User: The target is a bacterial bifunctional deaminase-reductase C-terminal domain-containing protein.

Target sequence: MGKVLVYIASSLDGFIARRDDDISWLDKFSGDSVDYGYTEFMKNVGNAIMGARTYEQSLLHPERLLTSVKNYIITRRVLKTIPGIDTVFWHDSLSDLVATIKKESDLDIFIVGGGQIISRFIDEGLVDEVRQFIVPVILHDGIPLYSQLTREISLDLIDTVKYQTGIVELRYSLNNEQHQ

Starting minibinder: GSEIYRLEIYFIDEDGRPQKIVVEAEVTENKLEIIKKTPGVNIPERTLLTLVLVFLIHYDPEDEEENQRKFREFFRRLFGNRLRRPRARFYRRR

In silico complex, binder last:
Amino acid sequence: MGKVLVYIASSLDGFIARRDDDISWLDKFSGDSVDYGYTEFMKNVGNAIMGARTYEQSLLHPERLLTSVKNYIITRRVLKTIPGIDTVFWHDSLSDLVATIKKESDLDIFIVGGGQIISRFIDEGLVDEVRQFIVPVILHDGIPLYSQLTREISLDLIDTVKYQTGIVELRYSLNNEQHQ
Amino acid sequence: GSEIYRLEIYFIDEDGRPQKIVVEAEVTENKLEIIKKTPGVNIPERTLLTLVLVFLIHYDPEDEEENQRKFREFFRRLFGNRLRRPRARFYRRR
Repeated sequence: MGKVLVYIASSLDGFIARRDDDISWLDKFSGDSVDYGYTEFMKNVGNAIMGARTYEQSLLHPERLLTSVKNYIITRRVLKTIPGIDTVFWHDSLSDLVATIKKESDLDIFIVGGGQIISRFIDEGLVDEVRQFIVPVILHDGIPLYSQLTREISLDLIDTVKYQTGIVELRYSLNNEQHQ
Repeated sequence: GSEIYRLEIYFIDEDGRPQKIVVEAEVTENKLEIIKKTPGVNIPERTLLTLVLVFLIHYDPEDEEENQRKFREFFRRLFGNRLRRPRARFYRRR
């Protein structure tokens, strides 16, 4: 069945972007020869969820847009849509969103970002797995991946991968048993 | 039921004449598909998709001059040193 998945890069000190949303610190780790399993990850994804800030960054950087999935944007704002991009705006509960998607699709759900949206899904016990790519950079400040969580959450290690670029991939399942 | 649109990206020569179609895409309300790429244009497919998305993001049916201006500006930002002038044509398929 479809899983709710996080797939994201962070600095060693836990930031996903600089305060102004800049992610240029990732550029030197990009290349045609290393895709960090992204192509395989996306093969099973039919649904993407993101916050308004992440969506707006995709409009400024169109290579980030997900063209093969149904996109759910968490916001009460009126934002523009792009022809050819399947987009739904959502402002109700996150658990209802996940339930709604699962009624319509057996494919995986990708929680794209940002950190606040990812943290809310984790805090509500809605995330099954996290694939976090630790980039060999200390940013000292920025937008945190994990913020405003209200509880301790246990993880089970699924896998690790060391890349020649110095990136380390960590793959964890989340133990959500006591959240219900 | 959705209307189907066609987007063509092509180069124009120094006299403003269309020369080479770079990419052709089919667009509906919720689906985008690249349907044709010109052989010999050495631009990666993901870059062609990005060009298509840039046009669609900024598309205003009431202001074609602005559509082309924004598209050319973005193209220059991606490629920097190209002498070729791109244009886009977006139209409803009959």

Reply: All structures and binding effects discussed here are computed, and would need experiments to confirm them.

User: The first step mutates the binder with K31Y/T50K/L53S/R77V. What happens?

Reply: In the binder's first helix, Leu53 rests against target Pro62, Leu65, Thr67 and Ile85, while Thr50 grazes target Glu63. Binder Lys31 shares a backbone hydrogen bond with target Gly84, and Arg77 has no steady partner. The set is predicted to be very damaging, and no reliable pose emerges. Losing leucine's hydrophobic packing may contribute, though any of the mutations could matter. The starting design remains the template.

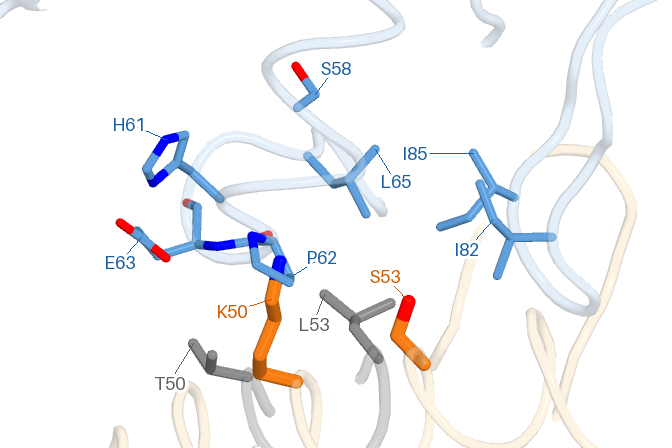
L53S/T50K overlaid on the template's pose near target Pro62, Glu63 and Leu65, with old side chains gray, new ones orange and target residues blue. Here and below, any dashes link polar atoms that lie close in one sampled model; the description keeps to bonds found in a majority of the models.

User: What about L53V/I57Y?

Reply: Binder Ile57, a turn beyond Leu53 and its hydrophobic patch, touches target Pro62 and Ile82, and its backbone hydrogen-bonds to target Lys80. The variant is predicted to bind more weakly. Its placement is uncertain, but tyrosine may be too bulky here.

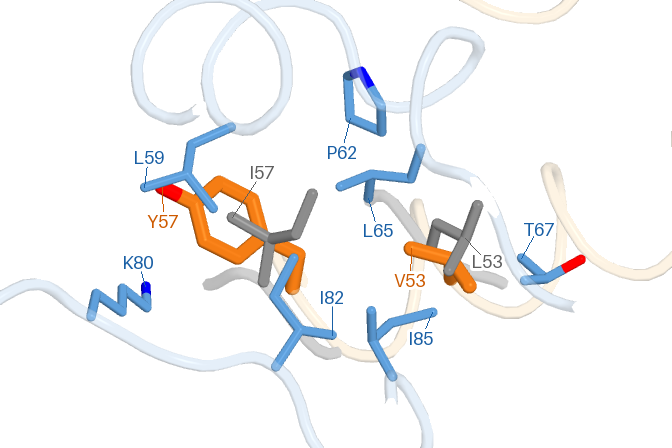
I57Y/L53V beside target Pro62, Leu65, Lys80 and Ile82.

User: How does E29N/I57G fare?

Reply: Binder Glu29, in a loop, bonds backbone to backbone with target Gly84, while Ile57 lies against target Pro62 and Ile82. The pair is predicted to be harmless but offers no gain, so the template stays. Gly57 keeps the bond to target Lys80, which needs no side chain. Binder positions 28, 29 and 31 lose their bonds to target Gly84, but Thr50 and Arg77 now engage target Glu63, perhaps compensating.

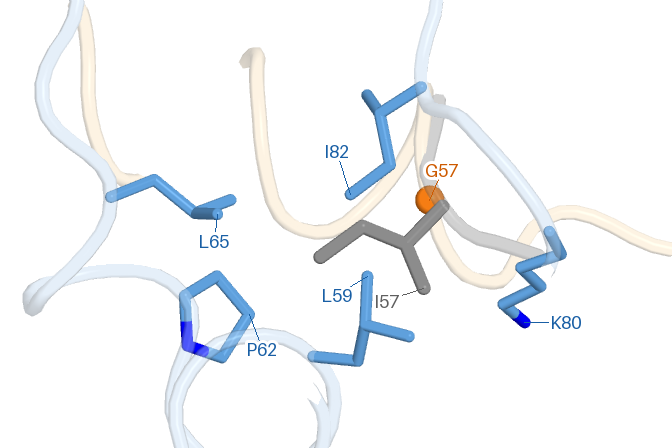
I57G beside target Pro62, Lys80 and Ile82.

User: And L32R/R46H?

Reply: Binder Leu32, on the third strand, meets target Gly84 through both packing and a backbone hydrogen bond, and Arg46 forms a salt bridge with target Asp32. The calculation strongly disfavors this step and gives no dependable pose. A charged arginine may suit the close approach to the target loop poorly, although its effect cannot be separated from that of R46H.

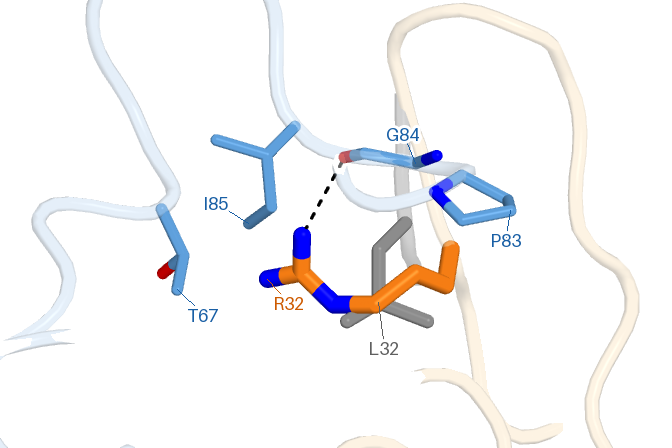
L32R near target Pro83, Gly84 and Ile85.

User: What does L53T/I57V do?

Reply: It shortens two binder side chains that together cover target Pro62, Leu65, Thr67, Ile82 and Ile85. This is predicted to be tolerated, with no real change, and is not adopted. Thr53 still reaches target Leu65, and Val57 holds target Pro62 and Ile82. Fresh packing of binder His58 on target Pro62, and of binder Thr50 and Phe74 on target Glu63, may offset what is lost.

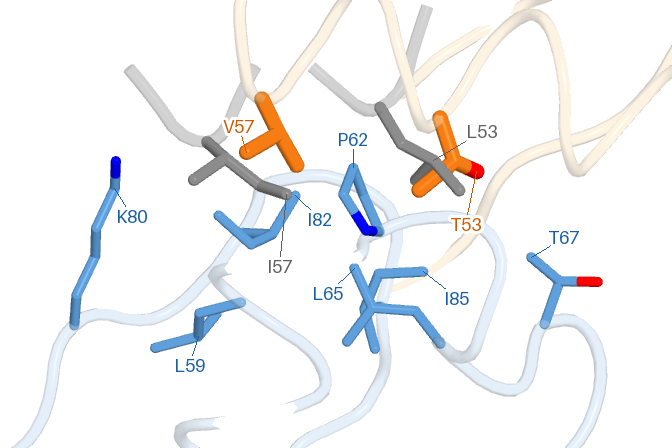
I57V/L53T with target Pro62, Leu65 and Ile82.

User: What comes of T50A/R93I?

Reply: Binder Thr50 only brushes target Glu63, and Arg93, on the fourth strand, has no lasting contact. The modelled interface improves, and both mutations enter the template. Binder Ala50 and Phe74 now pack against target Glu63, although Arg46 loses its salt bridge and Leu53 leaves target Thr67. Ile93 finds no partner, so the likelier explanation, though not isolated, is that a small alanine lets the helix settle closer.

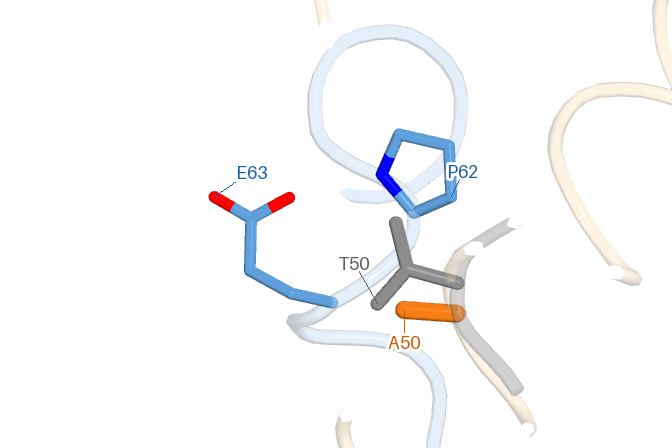
T50A next to target Pro62 and Glu63.

User: How about E29K/L53A?

Reply: In the template, Glu29 makes its backbone bond to target Gly84, and Leu53 sits on target Leu65 and Ile85. Weaker binding is predicted. Lys29 merely skims target Gly84 and Ile85, and Ala53 hardly reaches target Pro62 and Leu65. Alanine is probably too short to cover the hydrophobic patch, and the looser loop may add to the cost.

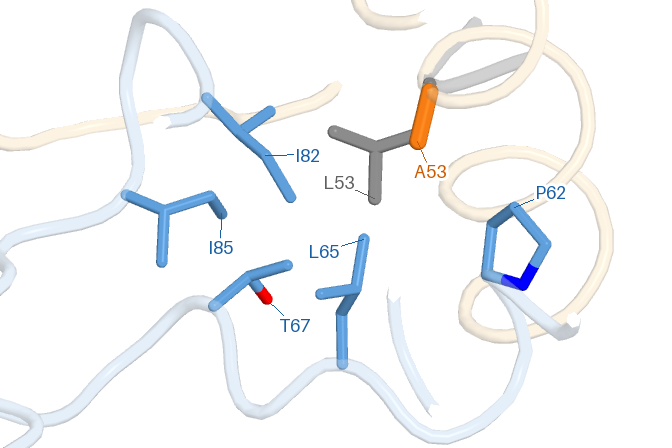
L53A facing target Pro62, Leu65 and Ile85.

User: What is the effect of K31N/R77T?

Reply: Binder Lys31 bonds through its backbone to target Gly84. Arg77, in the binder's second helix, now leans on target His61 and forms a salt bridge with target Glu63. The step is predicted to be harmful. Asn31 preserves the backbone bond, whereas Thr77 makes no stable contact, which points to the loss of arginine's reach and charge.

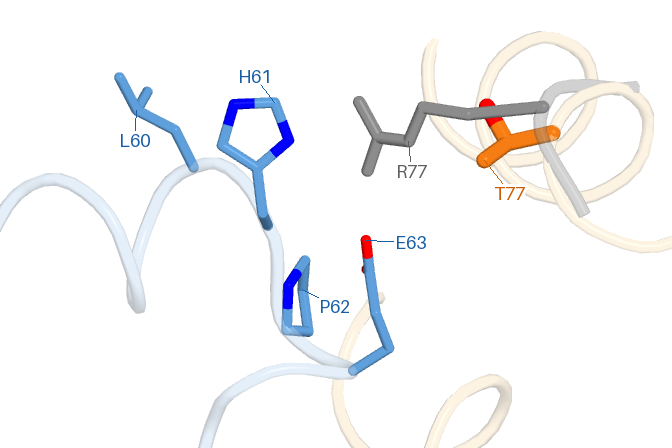
R77T near target His61 and Glu63.

User: Suppose the binder takes V27W/L53M/I57Y/H58Y?

Reply: Val27, on the second strand, touches target Pro83. Leu53 and Ile57 cover the patch around target Leu65 and Ile82, and His58 just reaches target Leu59. This combination is heavily disfavored by the calculation, with no trustworthy pose. The replacements are larger or longer, so crowding is plausible.

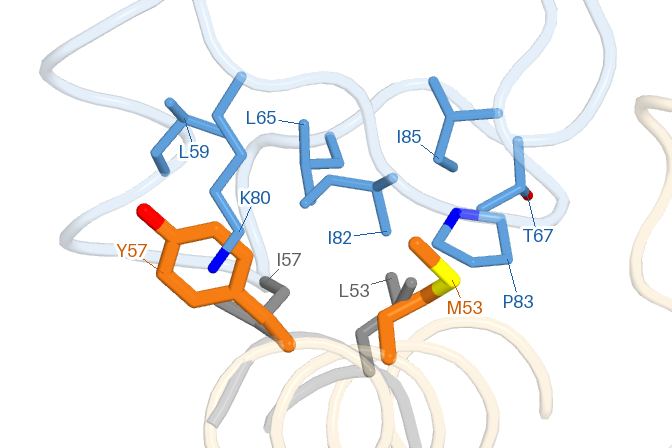
I57Y/L53M overlaid on the template's pose beside target Leu65, Ile82 and Ile85.

User: And E29P/K31G/L32I/A50Y?

Reply: Binder Glu29, Lys31 and Leu32 all make backbone bonds with target Gly84, while Ala50 lies against target Glu63. The mutations are predicted to be highly damaging, and the binder cannot be placed with confidence. Proline removes a backbone NH and glycine adds flexibility, which could unsettle this stretch. Tyrosine may also overfill alanine's space.

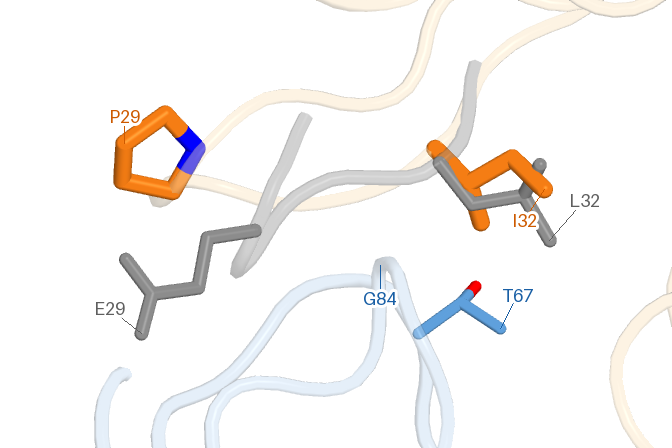
L32I/E29P with target Thr67 and Gly84.

User: What happens with D15N/Q19R/V54F/H58Y?

Reply: Binder Asp15 and Gln19 have no steady contacts, while Val54 lightly touches target Pro62 and His58 grazes target Leu59. The set is predicted to be advantageous and joins the template. Phe54 packs against target Pro62, Tyr58 hydrogen-bonds to the backbone of target Leu59, and binder Leu78 replaces Phe74 on target Glu63. Asn15 and Arg19 stay unengaged. Aromatic rings pack well on proline, making Phe54 a plausible contributor, though it is not tested alone.

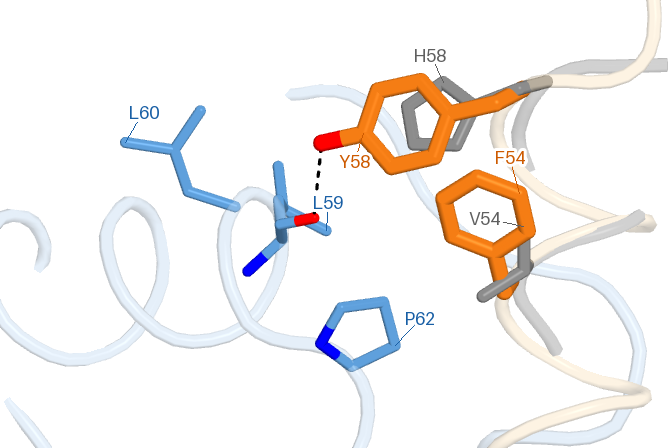
H58Y/V54F beside target Leu59, Leu60 and Pro62.

User: How does K31H/L32Q compare?

Reply: Both binder residues meet target Gly84, Lys31 by its backbone and Leu32 by packing. The modelled interface deteriorates sharply. His31 retains the bond, but Gln32 only skims target Thr67, Gly84 and Ile85, and binder Arg77 loses a hydrogen bond to the backbone of target Leu60. Leucine's nonpolar shape probably fits this spot better than a polar amide.

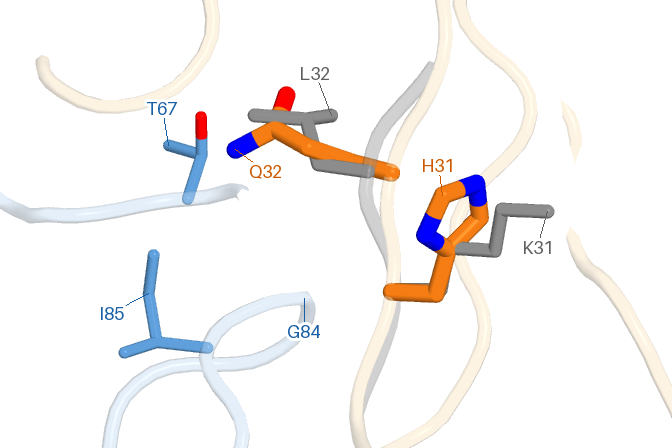
L32Q/K31H near target Thr67, Gly84 and Ile85.

User: What about L32Y/L53F?

Reply: Binder Leu32 rests on target Gly84, and Leu53 on target Leu65 and Ile85. The variant is predicted to bind much more weakly. There is no reliable pose to inspect, but the rings may be too large and rigid for the spaces the leucines occupy.

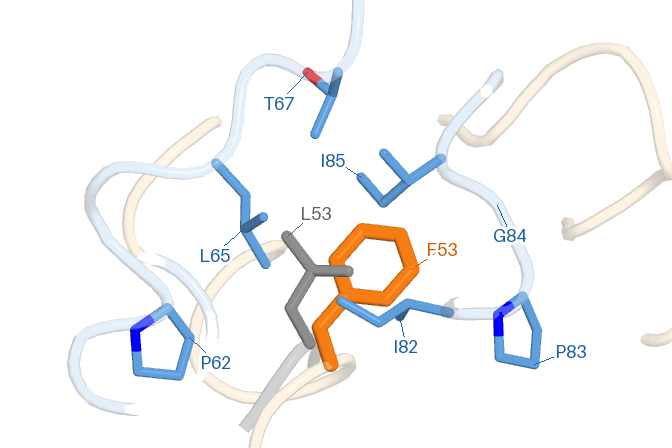
L53F overlaid on the template's pose among target Leu65, Thr67 and Ile85.

User: What does L49K/Y58N do?

Reply: Binder Leu49, in the first helix, makes glancing contact with target Thr67, and Tyr58 bonds to the backbone of target Leu59. The pair is predicted to be helpful and is carried into the template. Lys49 packs against target Thr67, while Asn58 has no steady partner and binder Arg77 loses a hydrogen bond to target His61. Lysine may lay its long stem on the threonine with its charge in water, but the contacts do not fully explain the gain.

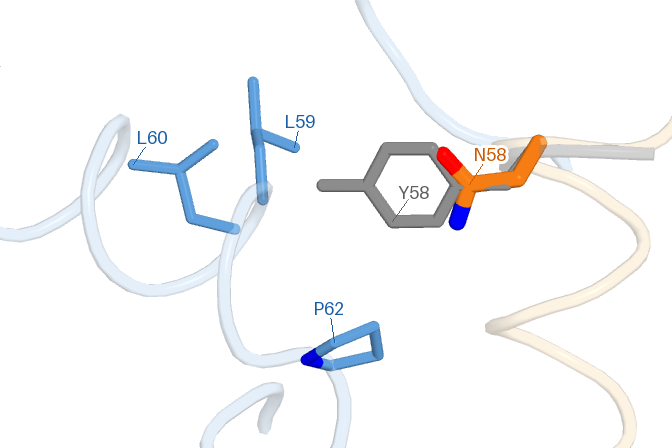
Y58N beside target Leu59, Leu60 and Pro62.

User: And A50M/L53Q?

Reply: Binder Ala50 sits against target Glu63, with Leu53 on target Leu65 and Ile85. The calculation strongly disfavors the change and yields no convincing pose. Methionine may need more room than is available, while glutamine would bring a polar group to a hydrophobic surface.

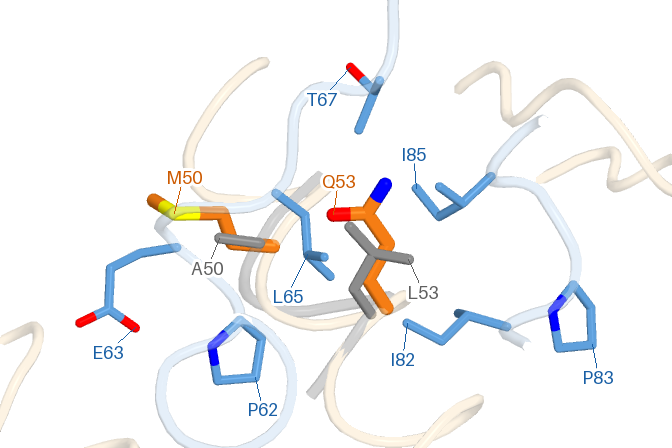
L53Q/A50M near target Glu63, Leu65 and Ile85.

User: How does A50R/I57V turn out?

Reply: Binder Ala50 contacts target Glu63, and Ile57 spans target Pro62 and Ile82 while bonding to target Lys80. This step is predicted to be very harmful. Arg50 packs against target Glu63 and hydrogen-bonds to its backbone, and binder Arg82 gains a salt bridge with target Asp32, but Val57 keeps only target Ile82. Since valine is tolerated alongside L53T, arginine's bulk is the likelier problem, despite the added contacts.

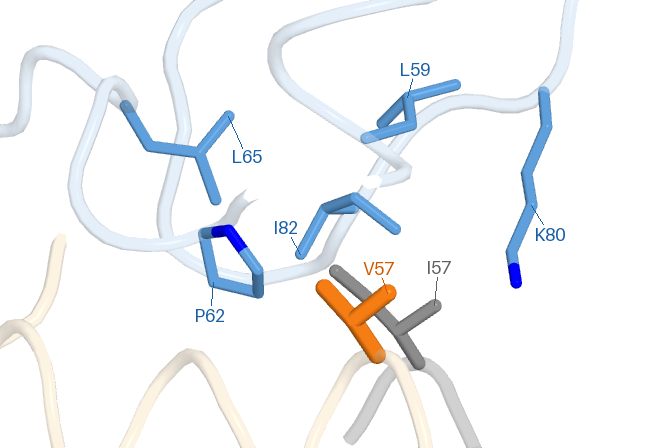
I57V with target Pro62, Lys80 and Ile82.

User: What comes of K31N/I57Y?

Reply: Binder Lys31 now only brushes target Gly84 and Ile85, while Ile57 engages target Pro62, Lys80 and Ile82. Far weaker binding is predicted. Asn31 remains marginal, and Tyr57 lies on target Leu59, Lys80 and Ile82, without the proline contact or the backbone bond. The ring may push this end of the helix out of position.

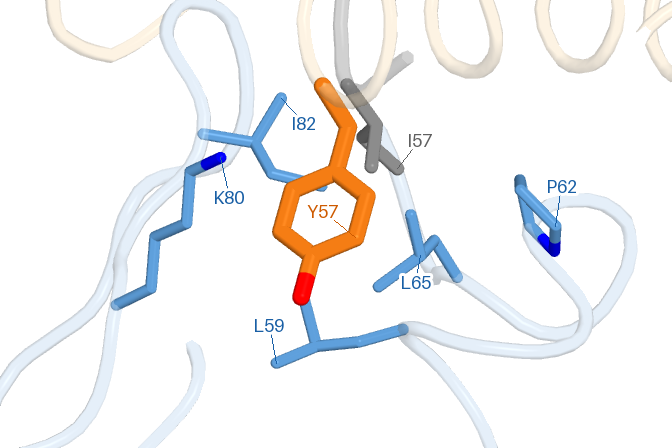
I57Y beside target Leu59, Lys80 and Ile82.

User: What about V27L/N30H/A50R/L56V?

Reply: Binder Val27 touches target Pro83, which Leu56 grazes. Binder Asn30 packs against target Asp86 and shares a backbone bond with it, and Ala50 meets target Glu63. The set is predicted to be severely damaging, leaving the pose unresolved. A large residue at position 50 is again a suspect, though the other mutations may contribute.

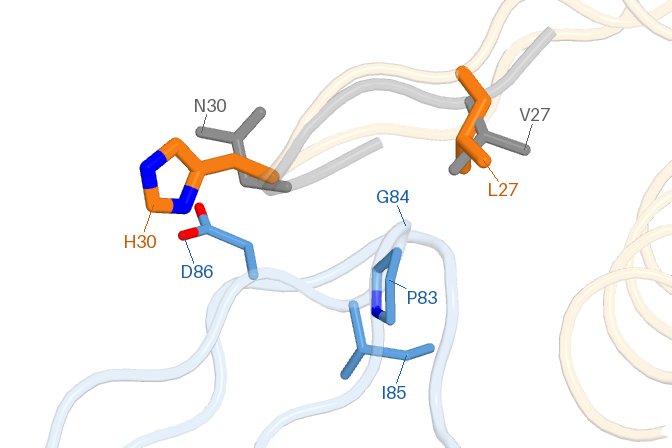
N30H/V27L near target Pro83 and Asp86.

User: Which design comes out best overall?

Reply: It carries D15N/Q19R/L49K/T50A/V54F/H58N/R93I, has a confidently modelled interface, and is predicted to bind much more tightly than the start.

Final sequence: GSEIYRLEIYFIDENGRPRKIVVEAEVTENKLEIIKKTPGVNIPERTLKALVLFFLINYDPEDEEENQRKFREFFRRLFGNRLRRPRARFYRIR

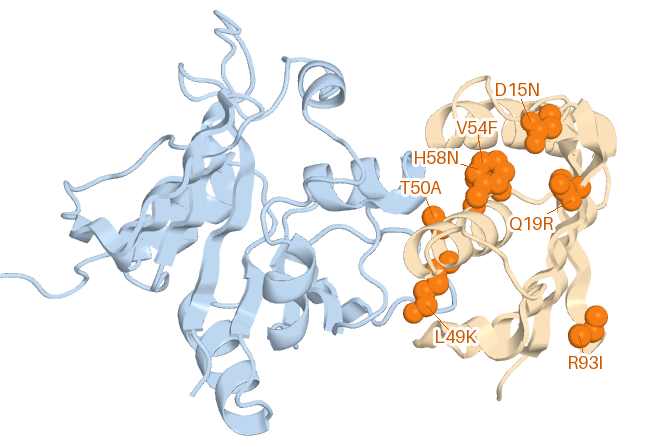
The final complex, with the target pale blue, the binder pale orange and side chains that differ from the start as orange spheres.

User: What does this target want from a binder?

Reply: The predictions favor backbone pairing beside a closely fitted helix. Binder Thr28 and Glu29 bond to the backbone of target Gly84, and Asn30 to that of target Asp86. Binder Val27 and Leu32 flank them with nonpolar packing on target Pro83 and Gly84.

Along the binder's first helix, the favored pattern is a long lysine at 49 on target Thr67, a small alanine at 50 on target Glu63, leucine at 53 on target Leu65 and Ile85, an aromatic ring at 54 on target Pro62, and isoleucine at 57 on target Pro62 and Ile82. From the second helix, Phe74 adds packing on target Pro62, while Leu78 and the positively charged Arg77 engage target Glu63.

The calculation disfavors every variant with a large residue at binder position 50, tyrosine at 57, or a replacement for Lys31, Leu32 or Arg77. Smaller residues at 57 can be tolerated, but at 53 only threonine appears in a variant that holds level. Because the mutations always come in groups, these preferences for single positions remain inferences.